# Fitting a helical minibinder to a greasy patch with an acidic rim

How do you cover an oily surface when its edges carry charge? That is the problem posed by the PTS sugar transporter subunit IIA from Microbacterium. Its site offers phenylalanine, leucine, valine and methionine side chains, bordered by aspartates and a glutamate that are costly to take out of water.

Target sequence: MTVILSPLVGVVLPLADVPDQLFAQGAMGPGVAVEPPLEIVDVVSPVEGTLLQVFPHAFVVVTDEGVGVLVHLGLDTVQLQGEGFTPYAAKGDRVAAGTPVIAYDVPAIRAAGLASVVPVVVLERSADDVSLHAAEGAEITPGTPLLSV

Starting minibinder, 67 residues: SEPEEELREAVQALFRQILRAMRQGDEEAYEELFEELKALAADHPPLQEELEQHLEIIFEFFEARRQ

Predicted structure:
């Protein structure tokens, strides 16, 4: 069993409520979303593992057991070309759970007219493989159990 | 709008077919479907870029699992 911790502070909401149907319908995998407050927040690795990919607006960390977790900062945020995001870590880095990966300027994303919600999904797993550990609508902090697979 | 919604639905359907081709190791199907996706999203560069990055993530994850 792999425990996936919240990568950031915010309010938990169902993945199905994310206004992006690739995420909401599980095309990227099952999971949950976190809505951050309107402030600059650090986004940390949800698990111990290796950073498979780091974009300014998203990262994937893979555990030694092969569990891949995608953390995607906002929706359609690739179009910002890195504005509003400051990476702390790079592709290939080994990270502990709680290691800072990206600084997320939520006000900047919202000022650009984009949604700030953060999908946290488990790659290539079914919804039946994943359990939610946080209540919908609950406030959550980094390092608190969010999902298990 | 209605045209943008139809485009997103078509793109999502195609994206799922591409994922299925990846899972099956069907490289010819993958390449053909990917070209179709690029053509479908050609007039919407931000959408095309988002989808290509999502596919890159999934592809890299499949590559990592083969090790």
């Amino acid at each position: 069993m792999t425990v996936i911790l919240s990568p950031l502070v915010g309010v938990v909401l169902p993945l199905a409520d994310v206004p992006d149907q690739l995420f909401a319908q599980g095309a990227m995998g099952p999971g949950v979303a976190v809505e951050p407050p309107l402030e600059i927040v650090d986004v940390v690795s949800p698990v111990e593992g290796t950073l498979l990919q780091v974009f300014p607006h998203a990262f994937v960390v893979v555990t030694d057991e092969g569990v891949g977790v995608l953390v995607h900062l906002g929706l359609d945020t690739v179009q910002l070309q890195g504005e509003g995001f400051t990476p702390y870590a790079a592709k290939g880095d080994r990270v502990a759970a709680g290691t800072p990966v990206i600084a997320y300027d939520v006000p900047a994303i919202r000022a650009a007219g984009l949604a700030s919600v953060v999908p946290v999904v488990v790659l290539e797993r079914s919804a039946d493989d994943v359990s939610l550990h946080a209540a919908e609508g609950a406030e959550i902090t980094p390092g608190t159990p969010l999902l298990s697979v | 709008s209605e045209p943008e919604e139809e485009l997103r639905e078509a793109v999502q359907a195609l994206f799922r077919q591409i994922l299925r081709a990846m899972r099956q190791g069907d490289e010819e199907a993958y390449e053909e479907l990917f070209e179709e996706l690029k053509a479908l999203a050609a007039d919407h560069p931000p959408l095309q870029e988002e989808l290509e990055q999502h596919l890159e993530i999934i592809f890299e994850f499949f590559e990592a699992r083969r090790q």

Every structure and binding effect described here is a computational prediction, with nothing measured.

The binder meets the target with helices 1 and 3. Each variant adds script-chosen mutations to the current lead, and they carry forward only if it scores above that lead.

## Helix 3 and the aspartate edge

R8H+E50H scores far below the starting design. The binder's R8 only grazes target D76, but its E50 hydrogen bonds to target H72 and rests on V78, despite lying near the like charge of D76. With both histidines, the binder has no reliably predicted position. Simply removing that acid is apparently not enough.

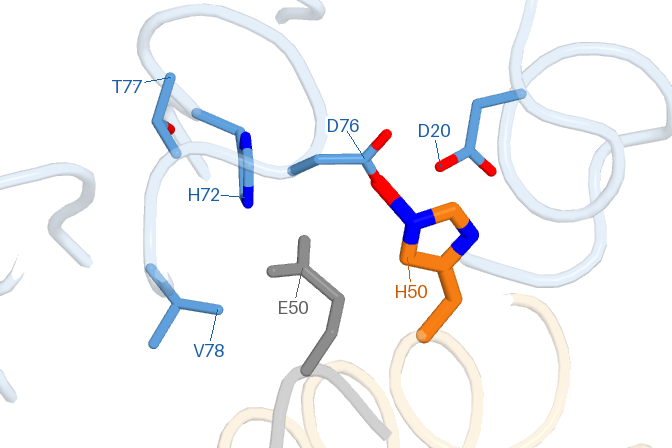
E50H near target H72, D76 and V78, with the old side chain gray, the new one orange and target residues blue. In every panel, a dashed line is a polar contact in that particular model; the description keeps to bonds found in a majority of the models.

P46Q+E50L is also computed to be strongly unfavorable. The binder's P46 originally leans on target Q79, and again the variant finds no convincing placement. Leucine cannot replace the hydrogen bond made by E50. Both setbacks involve position 50, which suggests it is sensitive, though neither changes it alone.

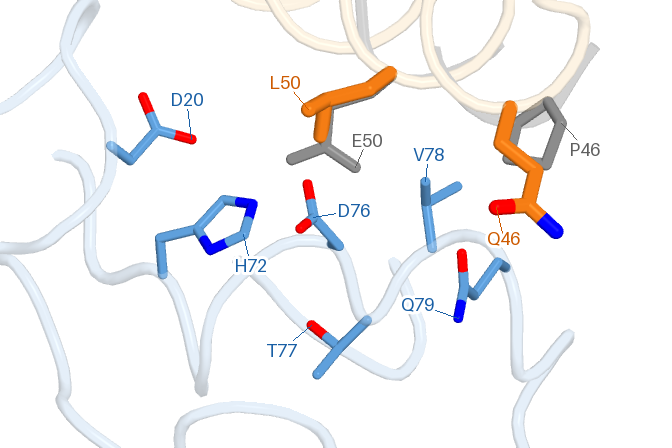
E50L and P46Q beside target H72, D76, V78 and Q79.

H54R+E56Q is expected to be a stronger binder and becomes the current lead. The binder's H54 lies against target L22, F23 and M28. Arginine gives up L22, keeps F23 and M28, and forms a salt bridge with target D20. Its hydrocarbon stem and charged tip plausibly suit this boundary between oil and acid. Binder position 56 remains marginal as glutamine.

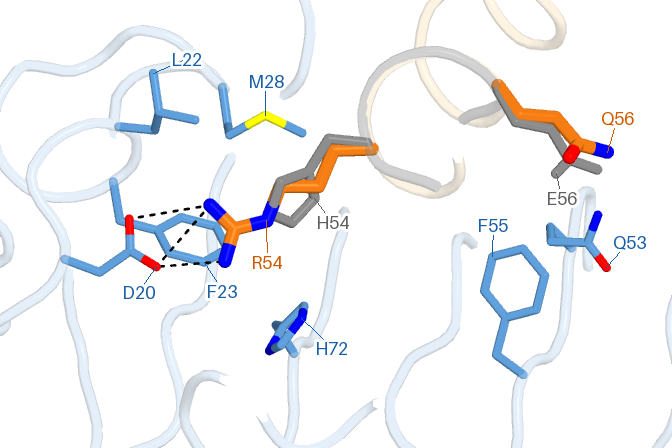
H54R and E56Q with target D20, F23, M28 and Q53.

R8K+P46V+E49W+E60Y scores below the current lead. Tyrosine at binder position 60 stays against target L52 but loses a hydrogen bond to target Q53 and a salt bridge to K91. The binder's W49 spreads from target V78 onto Q79 and Q81, while its V46 keeps Q79 and its K8 has no steady partner. Extra contact brings no net benefit, and the cost cannot be assigned to one mutation.

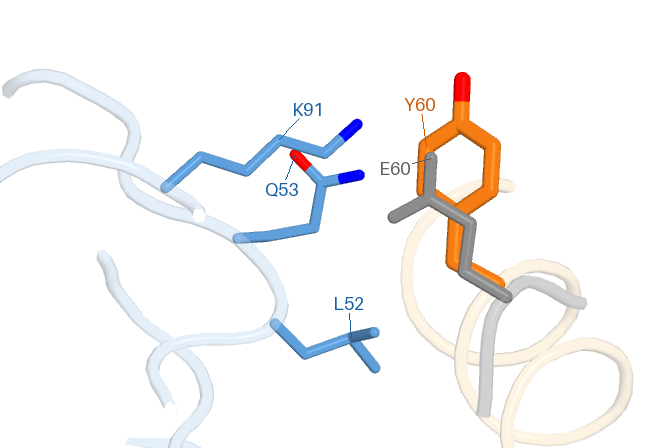
E60Y next to target L52, Q53 and K91.

R8E+P46V is computed to be favorable, and both mutations are kept. The binder's E8 now touches target Q21, whereas R8 had no stable contact. Valine sits on target Q79 as proline did, and nearby binder E50 gains a hydrogen bond to the backbone of target D76. The helix may settle differently, though either mutation could be responsible.

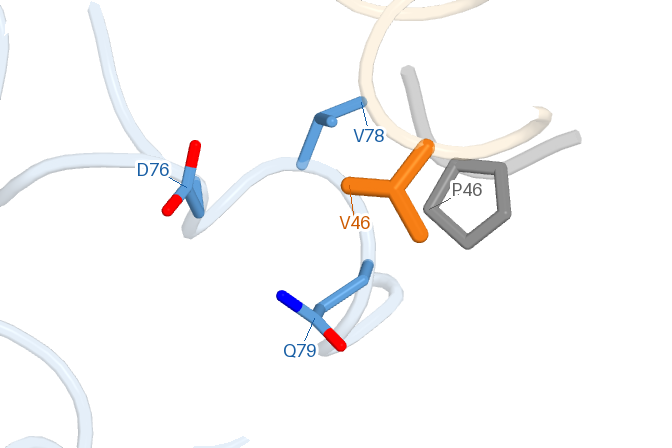
P46V beside target D76, V78 and Q79.

E50N+I58H scores above the current lead and replaces it. The binder's E50 holds a negative charge close to target D76, while N50 is neutral and hydrogen bonds to that aspartate. Easing repulsion with a compact polar group is a likely benefit, and may be what histidine and leucine could not offer. Binder H58 keeps isoleucine's contact with target M28 and may also contribute.

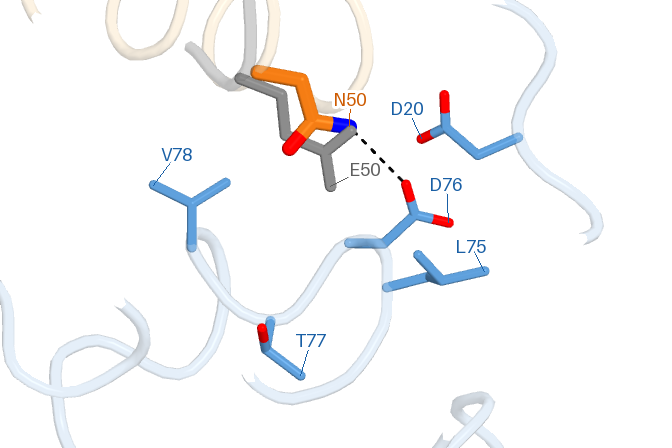
E50N among target D20, D76, T77 and V78.

## The hydrophobic center and its borders

R23H+N50E+R54G+I57V is expected to be a much weaker binder. Glycine removes the salt bridge to target D20 and the packing on F23, and E50 brings an acid back beside target D76. The binder's H23 offers target E124 a hydrogen bond in place of a salt bridge, while its V57 still reaches target F55 and V60. The loss probably reflects a poorer match at several acidic spots.

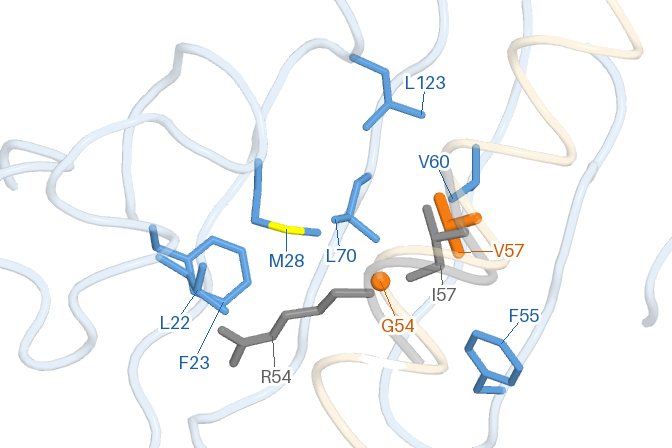
I57V and R54G facing target F23, M28, F55 and V60.

E49I+H58F scores about level with the current lead, which stays. The binder's I49 touches target V78 just as glutamate does, and its F58 extends beyond target M28 to L123 and E124. More hydrophobic surface here yields no evident predicted gain.

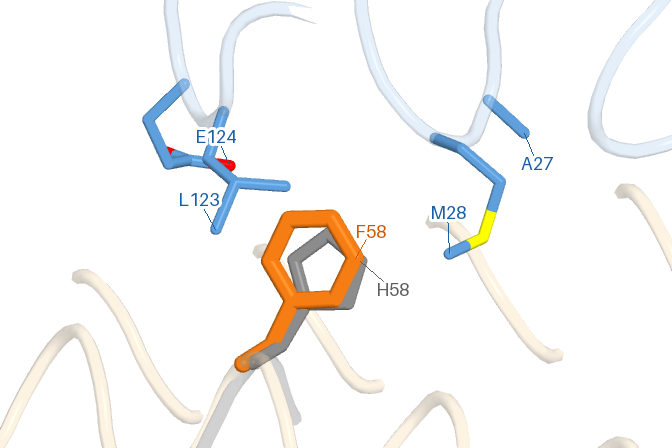
H58F with target M28, L123 and E124.

Q12N+F15M+V46I+F61W is computed to be highly unfavorable. The binder's F15 spans target L22, A27 and M28, but methionine retains only L22. Its N12 loses target Q25 and its I46 loses target D76. Tryptophan keeps the contacts of F61 and adds target V67, yet binder I57 comes off target V60. Thinner packing on helix 1 and crowding by the larger ring are both possible causes.

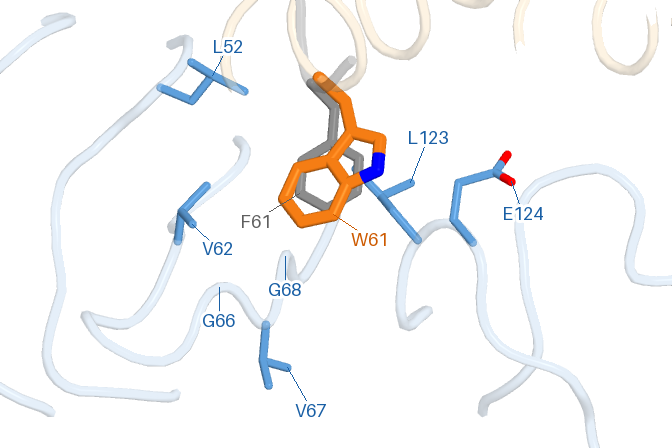
F61W against target L52, V62, V67, G68, L123 and E124.

L19E+E60Q lands far below the current lead. The binder's Q60 retains target L52 and Q53 but loses the K91 salt bridge. Binder position 19 only brushes target A27 and E124 either way, but E124 trades its salt bridge with binder R23 for one with R65 and loses contact with binder F62. A new acid near E124 may disturb this corner, or the binder's own packing.

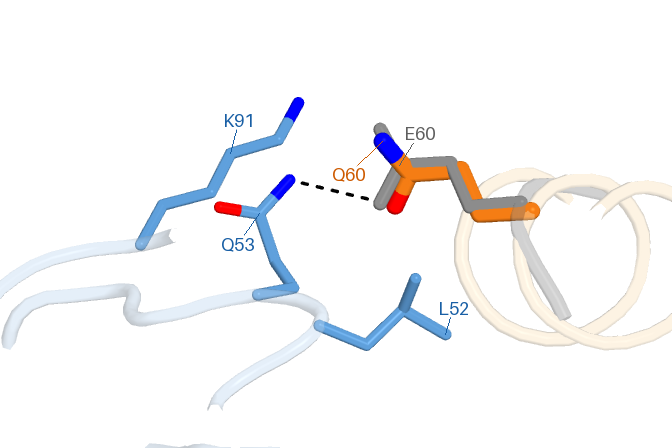
E60Q alongside target L52, Q53 and K91.

With F15Y+E49D, predicted binding is essentially unchanged, so neither is adopted. Tyrosine still covers target L22 and M28, though it loses A27, and aspartate still meets target V78. A six-membered aromatic ring seems to preserve most of what binder position 15 supplies.

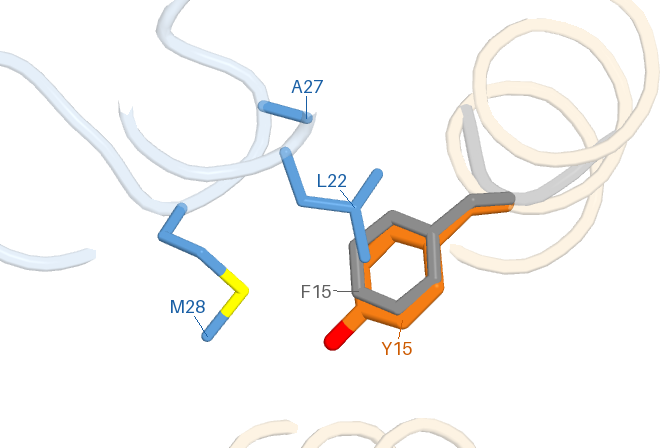
F15Y over target L22, A27 and M28.

E60Q+F62L is computed to be roughly neutral and is set aside. Leucine takes over phenylalanine's contact with target E124, which also gains a hydrogen bond from binder H58. The bridge to target K91 disappears again, now at no net cost. It therefore looks dispensable, pointing to L19E as the likelier problem in L19E+E60Q.

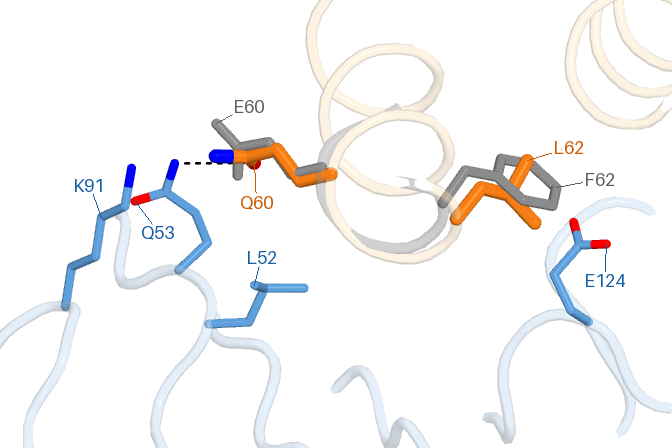
E60Q and F62L with target L52, Q53, K91 and E124.

R54D+I57F+E60G+F61V scores far below the current lead. No dependable complex is predicted, so only the old contacts can guide an explanation. Aspartate puts a negative charge where arginine paired with target D20, phenylalanine may crowd target F55 and V60, and glycine and valine shrink the side chains that covered target L52. Glycine may also destabilize the helix.

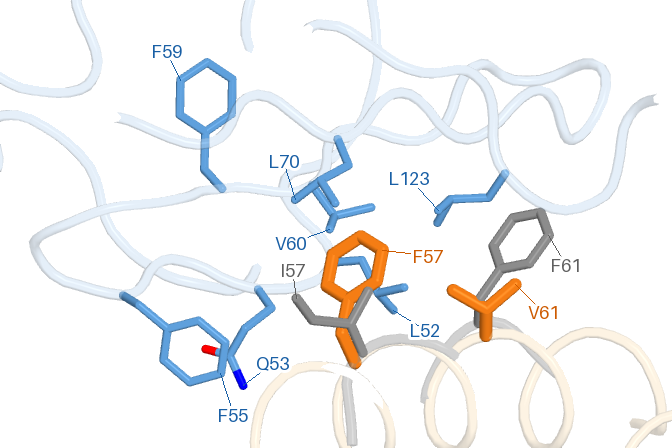
I57F and F61V, laid onto the current lead's pose, near target L52, F55, V60 and L123.

## Around target A27 and F55

For F15R+Q56W, the expectation is a much weaker binder. Arginine touches target L22 and A27 and hydrogen bonds to the A27 backbone, but leaves M28. The binder's Q12 and R16 also lose their hold on target Q25, and its W56 finds no steady partner. A hydrogen bond seems a poor substitute for the ring's packing.

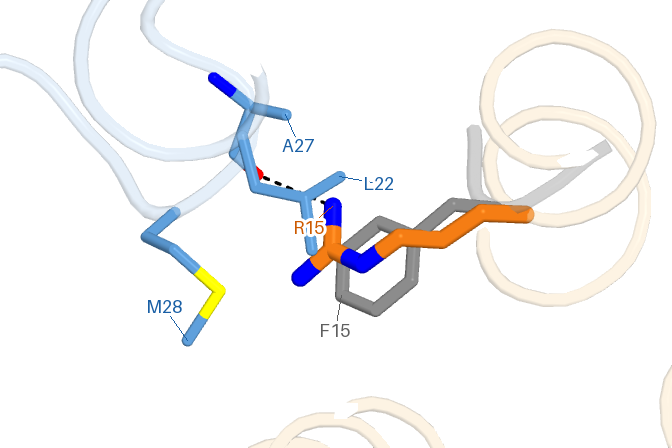
F15R beside target L22, A27 and M28.

R16K+Q53E scores on a par with the current lead and is not retained. Lysine loses arginine's hydrogen bond to the backbone of target Q25. The binder's E53 keeps glutamine's packing on target F55 and hydrogen bond to H57, adding packing against H57 and V78. A loss and a gain may cancel, or both may matter little.

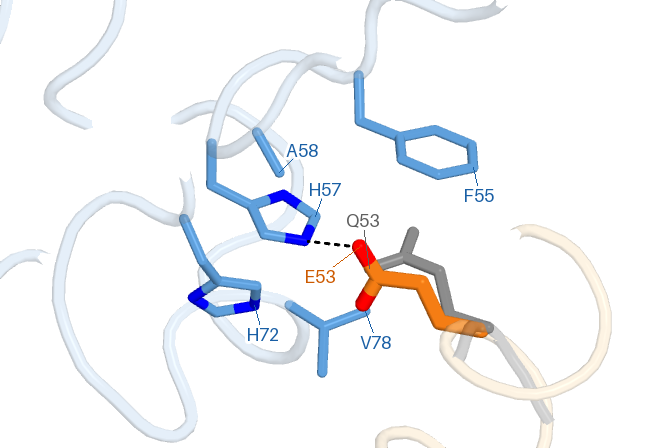
Binder mutation Q53E near target F55, H57 and V78.

Q53L+F61L makes little computed difference, leaving the current lead in place. The binder's L53 exchanges the hydrogen bond to target H57 for contact with V78. Its L61 keeps target L52, L123 and E124 but no longer reaches V62 or G68. In this pairing, at least, position 61 need not be aromatic.

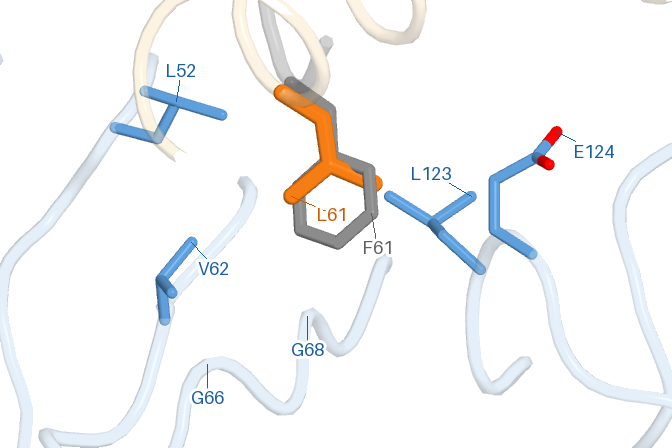
F61L among target L52, V62, G68, L123 and E124.

Q12N+F15H is computed to be very unfavorable. Both new side chains touch only target L22, leaving Q25, A27 and M28, and binder R16 also detaches from Q25 and A27. Histidine is aromatic but smaller and more polar than phenylalanine, so it may fit this patch poorly. Q12N, also present in an earlier large loss, could share the blame.

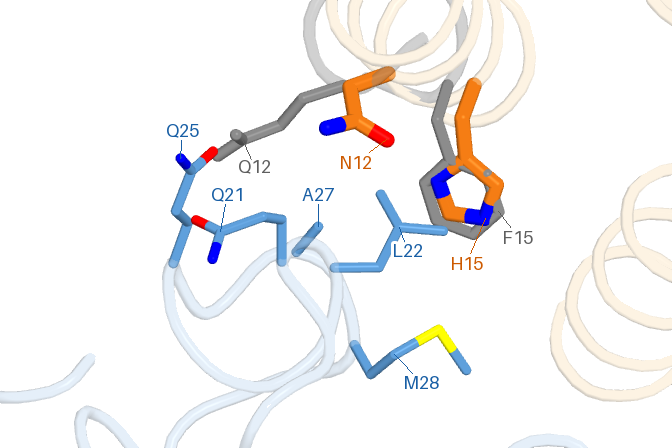
Q12N and F15H with target L22, Q25, A27 and M28.

## The interface margins and helix 2

Q12L+E31N+E49A+Q53E scores above the current lead, and all four mutations carry forward. The binder's E53 again adds packing on target H57 and V78 while keeping its hydrogen bond, this time with binder R16 still bonded to target Q25. Its L12 retains target Q25, its A49 retains target V78, and its N31 makes no steady contact. E53 is a plausible contributor, but its effect is not isolated.

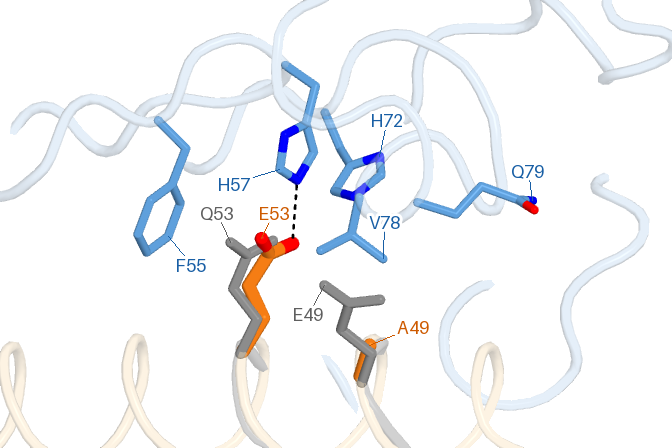
Binder mutations Q53E and E49A beside target F55, H57, V78 and Q79.

F34M+F59H is expected to bind about as well as the current lead and is not kept. Neither binder position has a steady target contact before or after, consistent with the flat result.

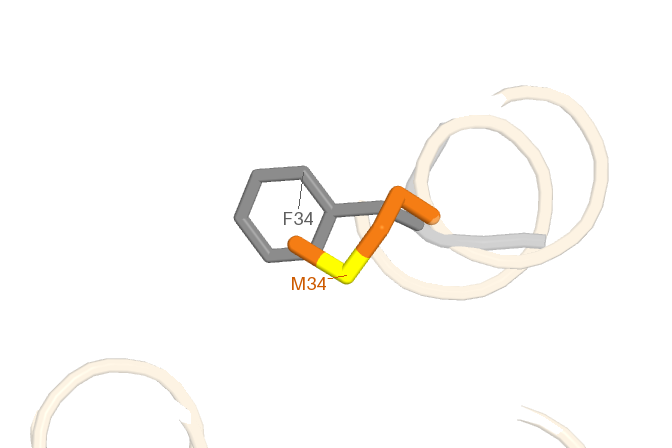
F34M, with no target residue close enough to be drawn.

## The whole interface

The best design overall carries R8E+Q12L+E31N+P46V+E49A+E50N+Q53E+H54R+E56Q+I58H. It scores far above the starting design, and its interface is predicted with confidence.

Final sequence: SEPEEELEEAVLALFRQILRAMRQGDEEAYNELFEELKALAADHPVLQANLEERLQIHFEFFEARRQ

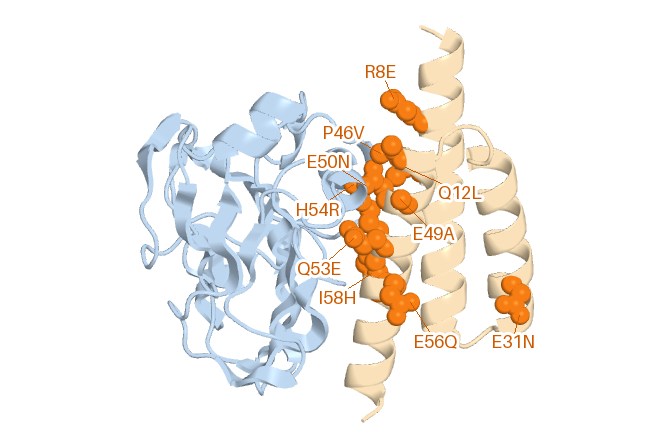
The final complex, with the target pale blue, the binder pale orange and side chains that differ from the start as orange spheres.

The predictions favor a hydrophobic center built from binder positions 15, 57 and 61. Position 15 does best with phenylalanine or tyrosine over target L22 and M28. Isoleucine at 57 covers target F55 and V60, and phenylalanine at 61 lies against target L52 and L123, with leucine apparently tolerated.

Around that center, they favor partners for the target's polar residues: binder R54 for D20, a neutral N50 for D76, R23 for E124, E53 for H57 and R16 for the Q25 backbone. Binder position 49 accepts varied side chains, and the salt bridge from position 60 appears optional.

Because the mutations come in groups, the warnings are inferences. The predictions argue against methionine, histidine or arginine at binder position 15, an acid at 19, histidine or leucine at 50, and glycine or aspartate at 54. They favor keeping the oily patch covered while meeting each acid on its rim with a positive charge or a well-fitting hydrogen bond donor.